# Designing a nanobody against TonB

The target is the energy transducer TonB from Alphaproteobacteria, possibly a single domain of it.

Target sequence: AQQAAQASAPAAPTARRGAADGLDVSAPPGASRNYAAKVRSWLYAHKIYPRRARMRHEEGRVQVRFVIDRAGVLIEGVIIQGSGNGALDEEAAAMMRRASPFPKAPGDVPGERIEFVAPIEFILPV

Starting nanobody, numbered sequentially like the target: QVQLQESGGGVVGPGGSLRLACAFSGRISSIDILAWFRQTPGEERDFVAAIMGDSDRTSYGDFVEGRFTITRDNAKNTVNLQMNFLKPEDTADYYCAAADDDDTDEFGFYWGQGTQVTVSS

All structures here are computed, and each effect on binding comes from a calculated interface score rather than an experiment.

## CDR1 and CDR2 around target W42

The first variant is I33Q+R57Y. Binder I33, in CDR1, packs against target S41 and W42. Binder R57, in CDR2, lies against target W42 and P101 and hydrogen-bonds to the S100 backbone. The variant ranks lower, and the starting design remains the baseline, the design on which the next substitutions are made. No reliable binding mode emerges. A polar glutamine may be a poor neighbor for the tryptophan ring, but either substitution could be responsible.

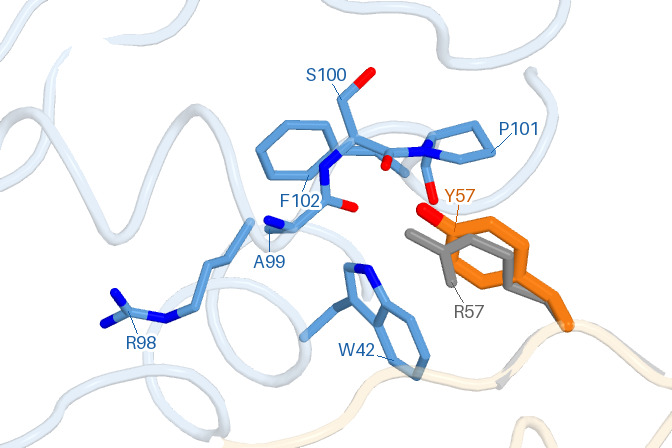
R57Y, overlaid on the earlier pose near target W42 and R98 through F102, with the old side chain gray, the new one orange and target residues blue. Each close-up shows one of several predicted models, with close polar atoms joined by dashes; only those that persist from model to model count as bonds in the text.

I33M+R57Q changes the same two residues, which flank target W42. Computed binding goes up, and this variant becomes the baseline. In a shifted pose, M33 keeps target S41 and W42 and also reaches A45, while Q57 stays against W42 and hydrogen-bonds to the backbone of P101 and F102. In the binder's framework, the G42 backbone gains a hydrogen bond to target R54, although E43 no longer packs against that arginine and D46 loses its salt bridge to it. Methionine's flexible reach and glutamine's fit to exposed backbone are both plausible contributors.

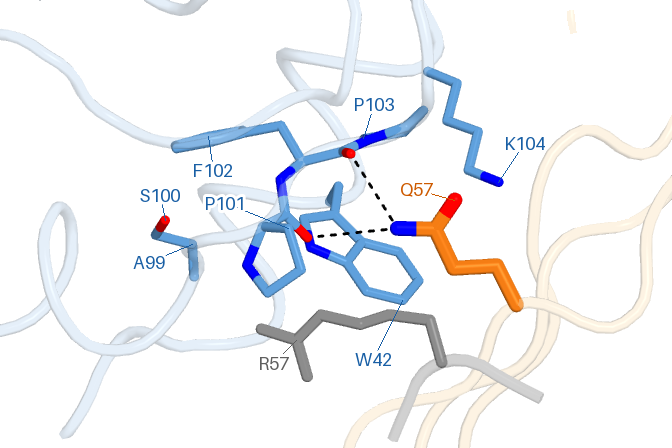
R57Q beside target W42 and the stretch from A99 to K104.

M52L alters a CDR2 residue that sits against target K38, W42 and P103. The result is a large predicted gain, and L52 is carried forward. The pose adjusts, yet leucine touches the same three residues, so the contacts alone do not explain the gain. A compact, branched side chain may fill this space more snugly than methionine, with less flexibility to give up on binding.

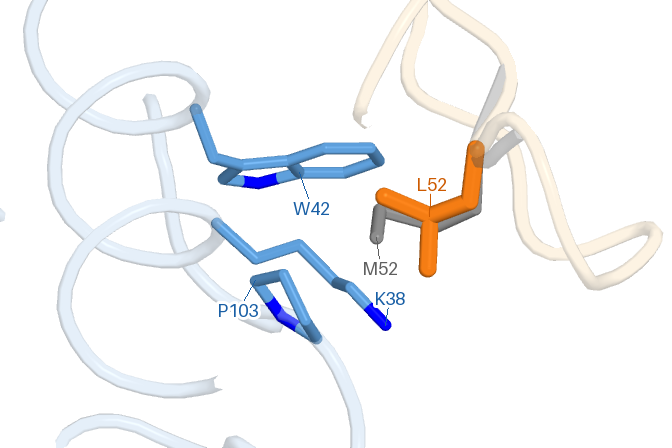
M52L among target K38, W42 and P103, with the old binder overlaid on the new pose.

## CDR3 near target S41

S30D+D101Y+T104S changes one CDR1 and two CDR3 residues, none of which has a lasting contact with the target. The variant is predicted to bind worse and is set aside. Y101 reaches target A37 and S41, while D30 and S104 remain unengaged. The pose moves, and binder F109 loses its packing against target Y44. The added ring may force a less favorable arrangement, though its effect cannot be separated from the other two.

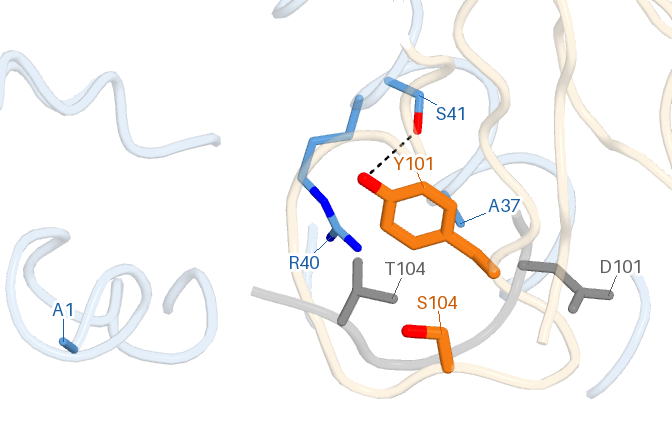
D101Y and T104S with target A37, R40 and S41.

Binder A99, at the base of CDR3, only grazes target S41. A99V enlarges it and is inferior by the score, so alanine stays. Valine does pack against S41, but the pose shifts and binder F109 again leaves target Y44. There may be too little room for a branched side chain, so that the new contact comes at the expense of the overall fit.

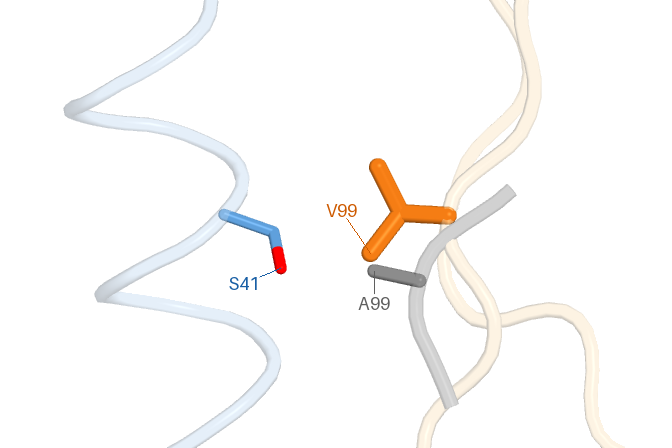
A99V next to target S41.

## CDR2 between target W42 and H46

Binder S59 rests against target W42 and hydrogen-bonds to H46. With S59L, computed binding goes down sharply, and the baseline holds. The complex cannot be modelled with confidence. Leucine has no hydroxyl to offer the histidine, and its bulk may also crowd the site.

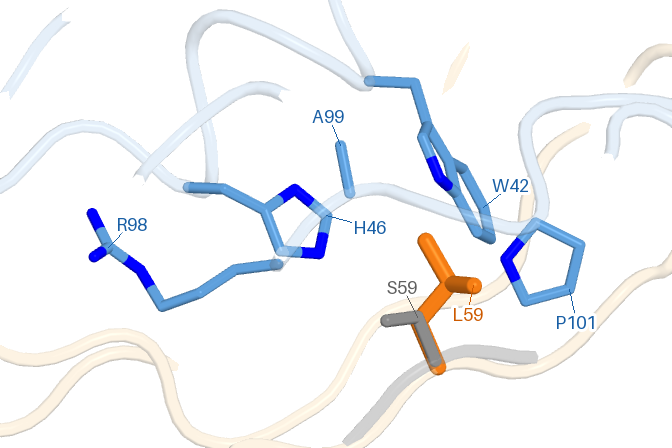
S59L overlaid on the earlier pose, near target W42, H46, R98 and P101.

S59G instead removes the side chain that touches target W42 and H46. This variant also ranks far lower and is dropped. Glycine hardly reaches W42 and makes no bond to H46. As the pose shifts, binder M33 loses target A45, and binder G42 loses its hydrogen bond to target R54. Since both a larger and a smaller residue fare badly, serine's hydroxyl and modest size probably help hold the binder in register.

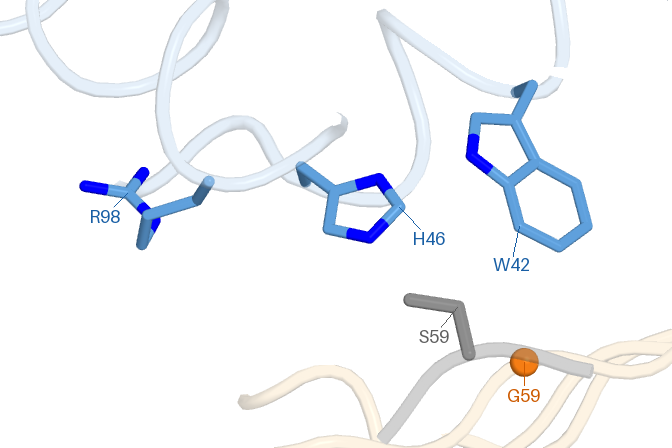
S59G with target W42, H46 and R98.

L52I+S59A makes two subtler changes, to the leucine against target K38, W42 and P103 and to the serine bonded to H46. It brings a large predicted loss, and neither substitution is kept. There is no dependable pose to inspect. The missing hydroxyl would fit the previous two results, but isoleucine, which branches closer to the backbone than leucine, could contribute too.

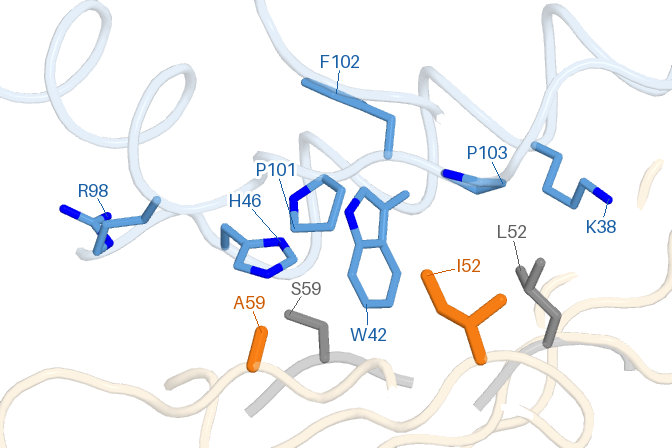
L52I and S59A near target K38, W42, H46 and P103.

## The loops along target A37 to Y44

T58A+T104A+D105L changes peripheral residues. Binder T58 brushes target W42, T104 has no persistent partner, and D105 just reaches target R16. The variant ranks lower and is not retained. In the altered pose, A58 still brushes W42, A104 lightly touches target R40 and Y44, and L105 skims Y44. These faint contacts offer no clear explanation for the loss.

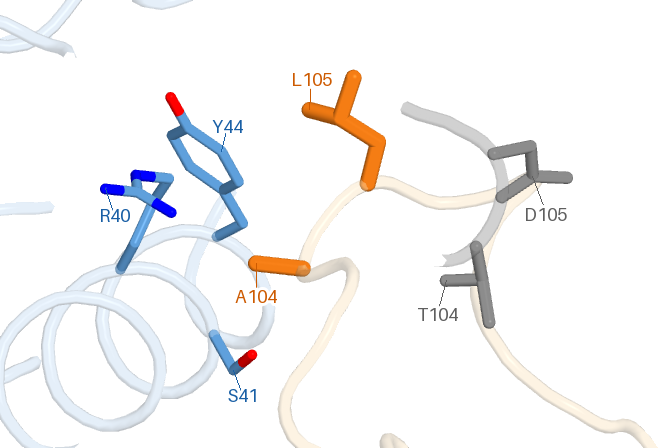
D105L and T104A near target R40, S41 and Y44, with the old binder overlaid on the new pose.

D32R reverses the charge of a CDR1 residue that packs against target K38. It is predicted to bind far worse, leaving the baseline unchanged. No convincing placement is found for the binder. Repulsion is a likely cause, since a long, positive side chain would sit beside a lysine.

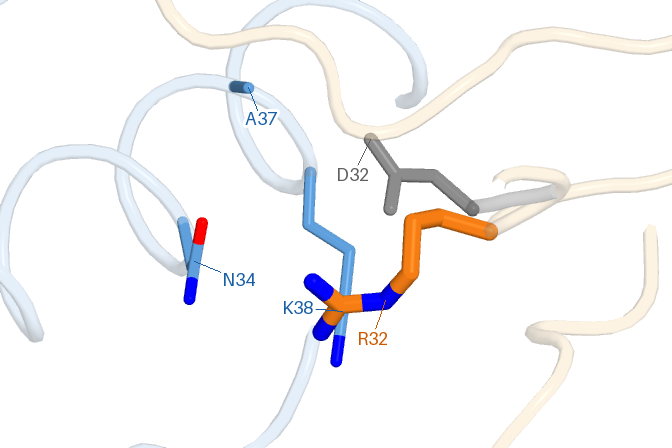
D32R overlaid on the earlier pose, beside target N34, A37 and K38.

Q57Y+D103M+F107W introduces three larger side chains. In the current baseline, binder Q57 packs against target P103 and hydrogen-bonds to the F102 and K104 backbone. Binder D103 has no stable contact, and F107 only skims target P13, T14 and E121. Computed binding falls steeply, and the variant is discarded.

The new pose nevertheless looks well supplied with contacts. Y57 packs against target W42, F102 and P103 and bonds to the P101 and F102 backbone. W107 lies against target R40, Y44 and I120, and M103 grazes R40 and S41. The contacts do not account for the loss, which shows that touching more residues need not mean a better fit.

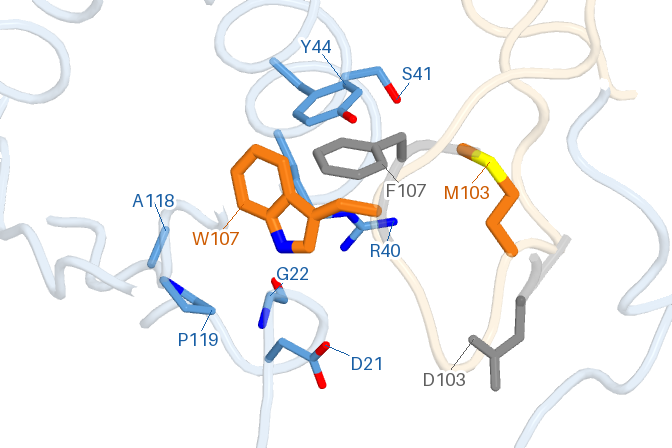
F107W and D103M near target R40, S41, Y44 and P119.

D32L+M33V+F109Q spans CDR1 and CDR3. Binder D32 sits against target K38, M33 against S41, W42 and A45, and F109 against Y44 and A45. The variant is far superior by the score and becomes the baseline.

L32 now covers target A37 as well as K38, V33 touches only W42, and Q109 makes no lasting contact. With the shift in pose, binder A50 packs against target W42, and binder D103 forms a salt bridge with target R40, although binder D105 ends up near the like-charged target E121. Leucine may suit the nonpolar surface of the alanine and the lysine's carbon chain, and smaller residues at 33 and 109 may let the binder settle better. No variant isolates these effects, so the credit belongs to the set.

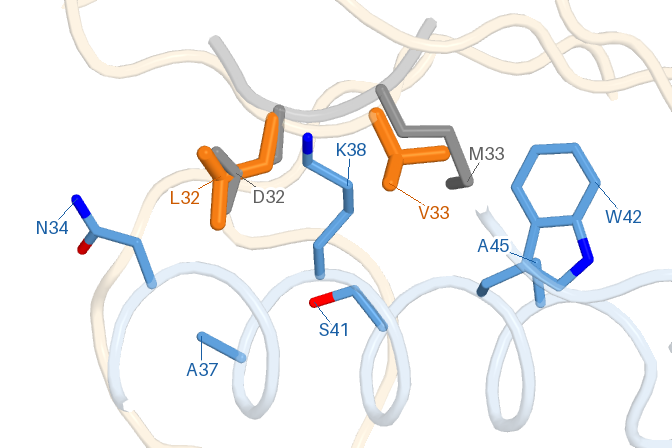
M33V and D32L along the target helix bearing A37, K38, S41, W42 and A45.

## Charged residues and the CDR2 patch

D54N+D105F removes two negative charges from the binder. D54, in CDR2, forms a salt bridge with target K38, while D105 presses against target E121. The outcome is a predicted loss, so both aspartates stay. N54 keeps a hydrogen bond to K38, F105 packs against target A45, and binder E106 gains a salt bridge with target K47. Binder G42, however, loses its bond to target R54. That loss and the neutralized K38 pairing may outweigh any relief of repulsion at E121.

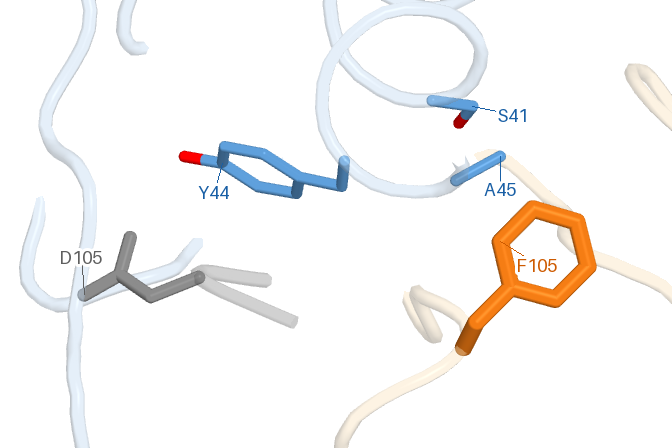
D105F near target S41, Y44 and A45, with the old binder overlaid on the new pose.

D103S replaces the CDR3 aspartate that pairs with target R40. Computed binding is essentially unchanged, and the baseline keeps D103. Serine makes no regular contact, so the salt bridge seems to be worth little. Such a pair can gain about as much from attraction as it pays to shed water.

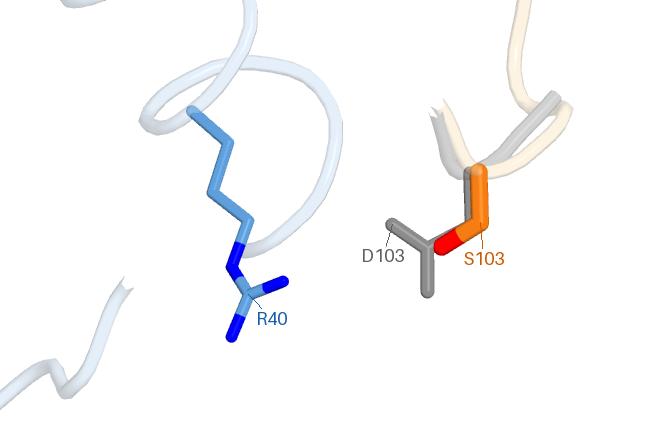
D103S opposite target R40.

L32I+S59K changes the leucine against target A37 and K38 and the serine against target W42 and H46. The variant ranks much lower and is not adopted. I32 keeps the same partners. K59 packs against target W42, A99 and P101 and bonds to the R98 backbone, but no longer to H46. Binder G42 and E43 lose their polar links to target R54, and binder Q57 loses its bond to the target P101 backbone. These losses and the earlier variants at 59 make lysine the likelier cause, though it is not tested alone.

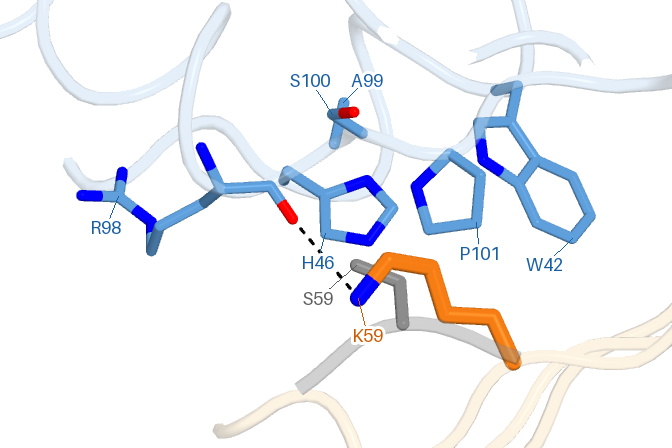
S59K with target W42, H46 and R98 through P101.

D101E lengthens a CDR3 side chain that lightly touches target N34 and A37. It ranks about level with the baseline, which retains D101. Glutamate makes the same glancing contacts, suggesting that this edge position has room for either acid.

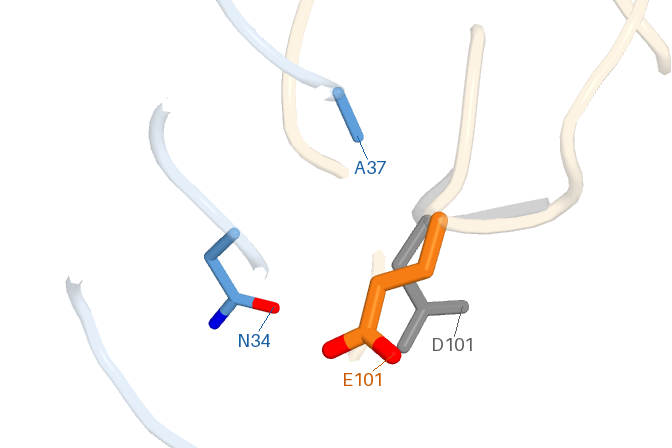
D101E near target N34 and A37.

A50F+L52M+D101P changes binder A50, which packs against target W42, together with L52, which touches K38, W42 and P103, and D101, at the edge by N34 and A37. The variant is predicted to bind much worse, and the baseline stands. No trustworthy complex is obtained. Phenylalanine may crowd W42, methionine reverses an earlier gain, and proline may constrain CDR3, but their shares cannot be separated.

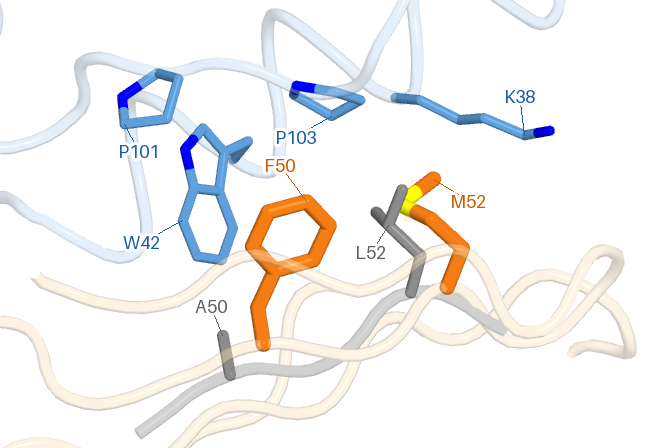
L52M and A50F near target K38, W42, P101 and P103.

## The resulting interface

The best design overall carries D32L+I33V+M52L+R57Q+F109Q relative to the start. It ranks far above the starting nanobody, and its interface is predicted with confidence.

Final sequence: QVQLQESGGGVVGPGGSLRLACAFSGRISSILVLAWFRQTPGEERDFVAAILGDSDQTSYGDFVEGRFTITRDNAKNTVNLQMNFLKPEDTADYYCAAADDDDTDEFGQYWGQGTQVTVSS

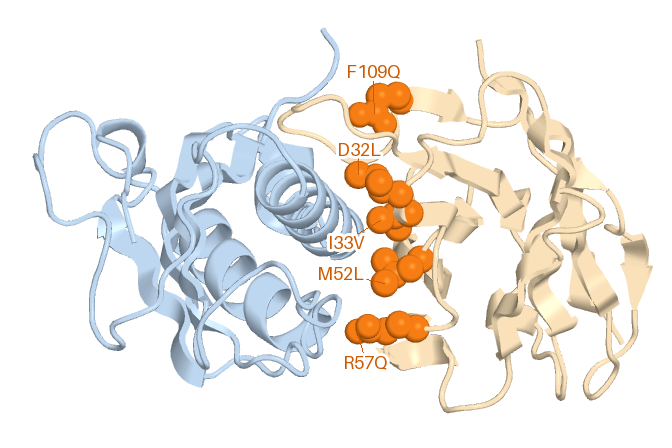
The whole final complex, with the target pale blue, the binder pale orange and the side chains that differ from the start shown as orange spheres.

The predictions favor a binder that surrounds target W42 with small or medium side chains: valine at 33, alanine at 50, leucine at 52 and serine at 59. The clearest evidence is for leucine over methionine at 52 and for serine at 59, whose hydroxyl bonds to target H46. Leucine at 32, against target A37 and K38, and glutamine at 57, bonded to the target's P101 to K104 backbone, are supported only as parts of combinations, as are V33 and the unengaged Q109.

Around this core, binder F37, F47 and F107 cover target A45 and its neighbors. Negative charge suits the target's basic rim, with binder D54 paired to K38 and binder E43 to R51 and R54, while the binder G42 backbone also holds R54. The salt bridge from binder D103 appears dispensable, and position 101 accepts either acid.

The predictions argue against losing the serine at 59, placing arginine at 32 beside target K38, enlarging binder A99 to valine, or adding large aromatic residues simply to touch more of the target.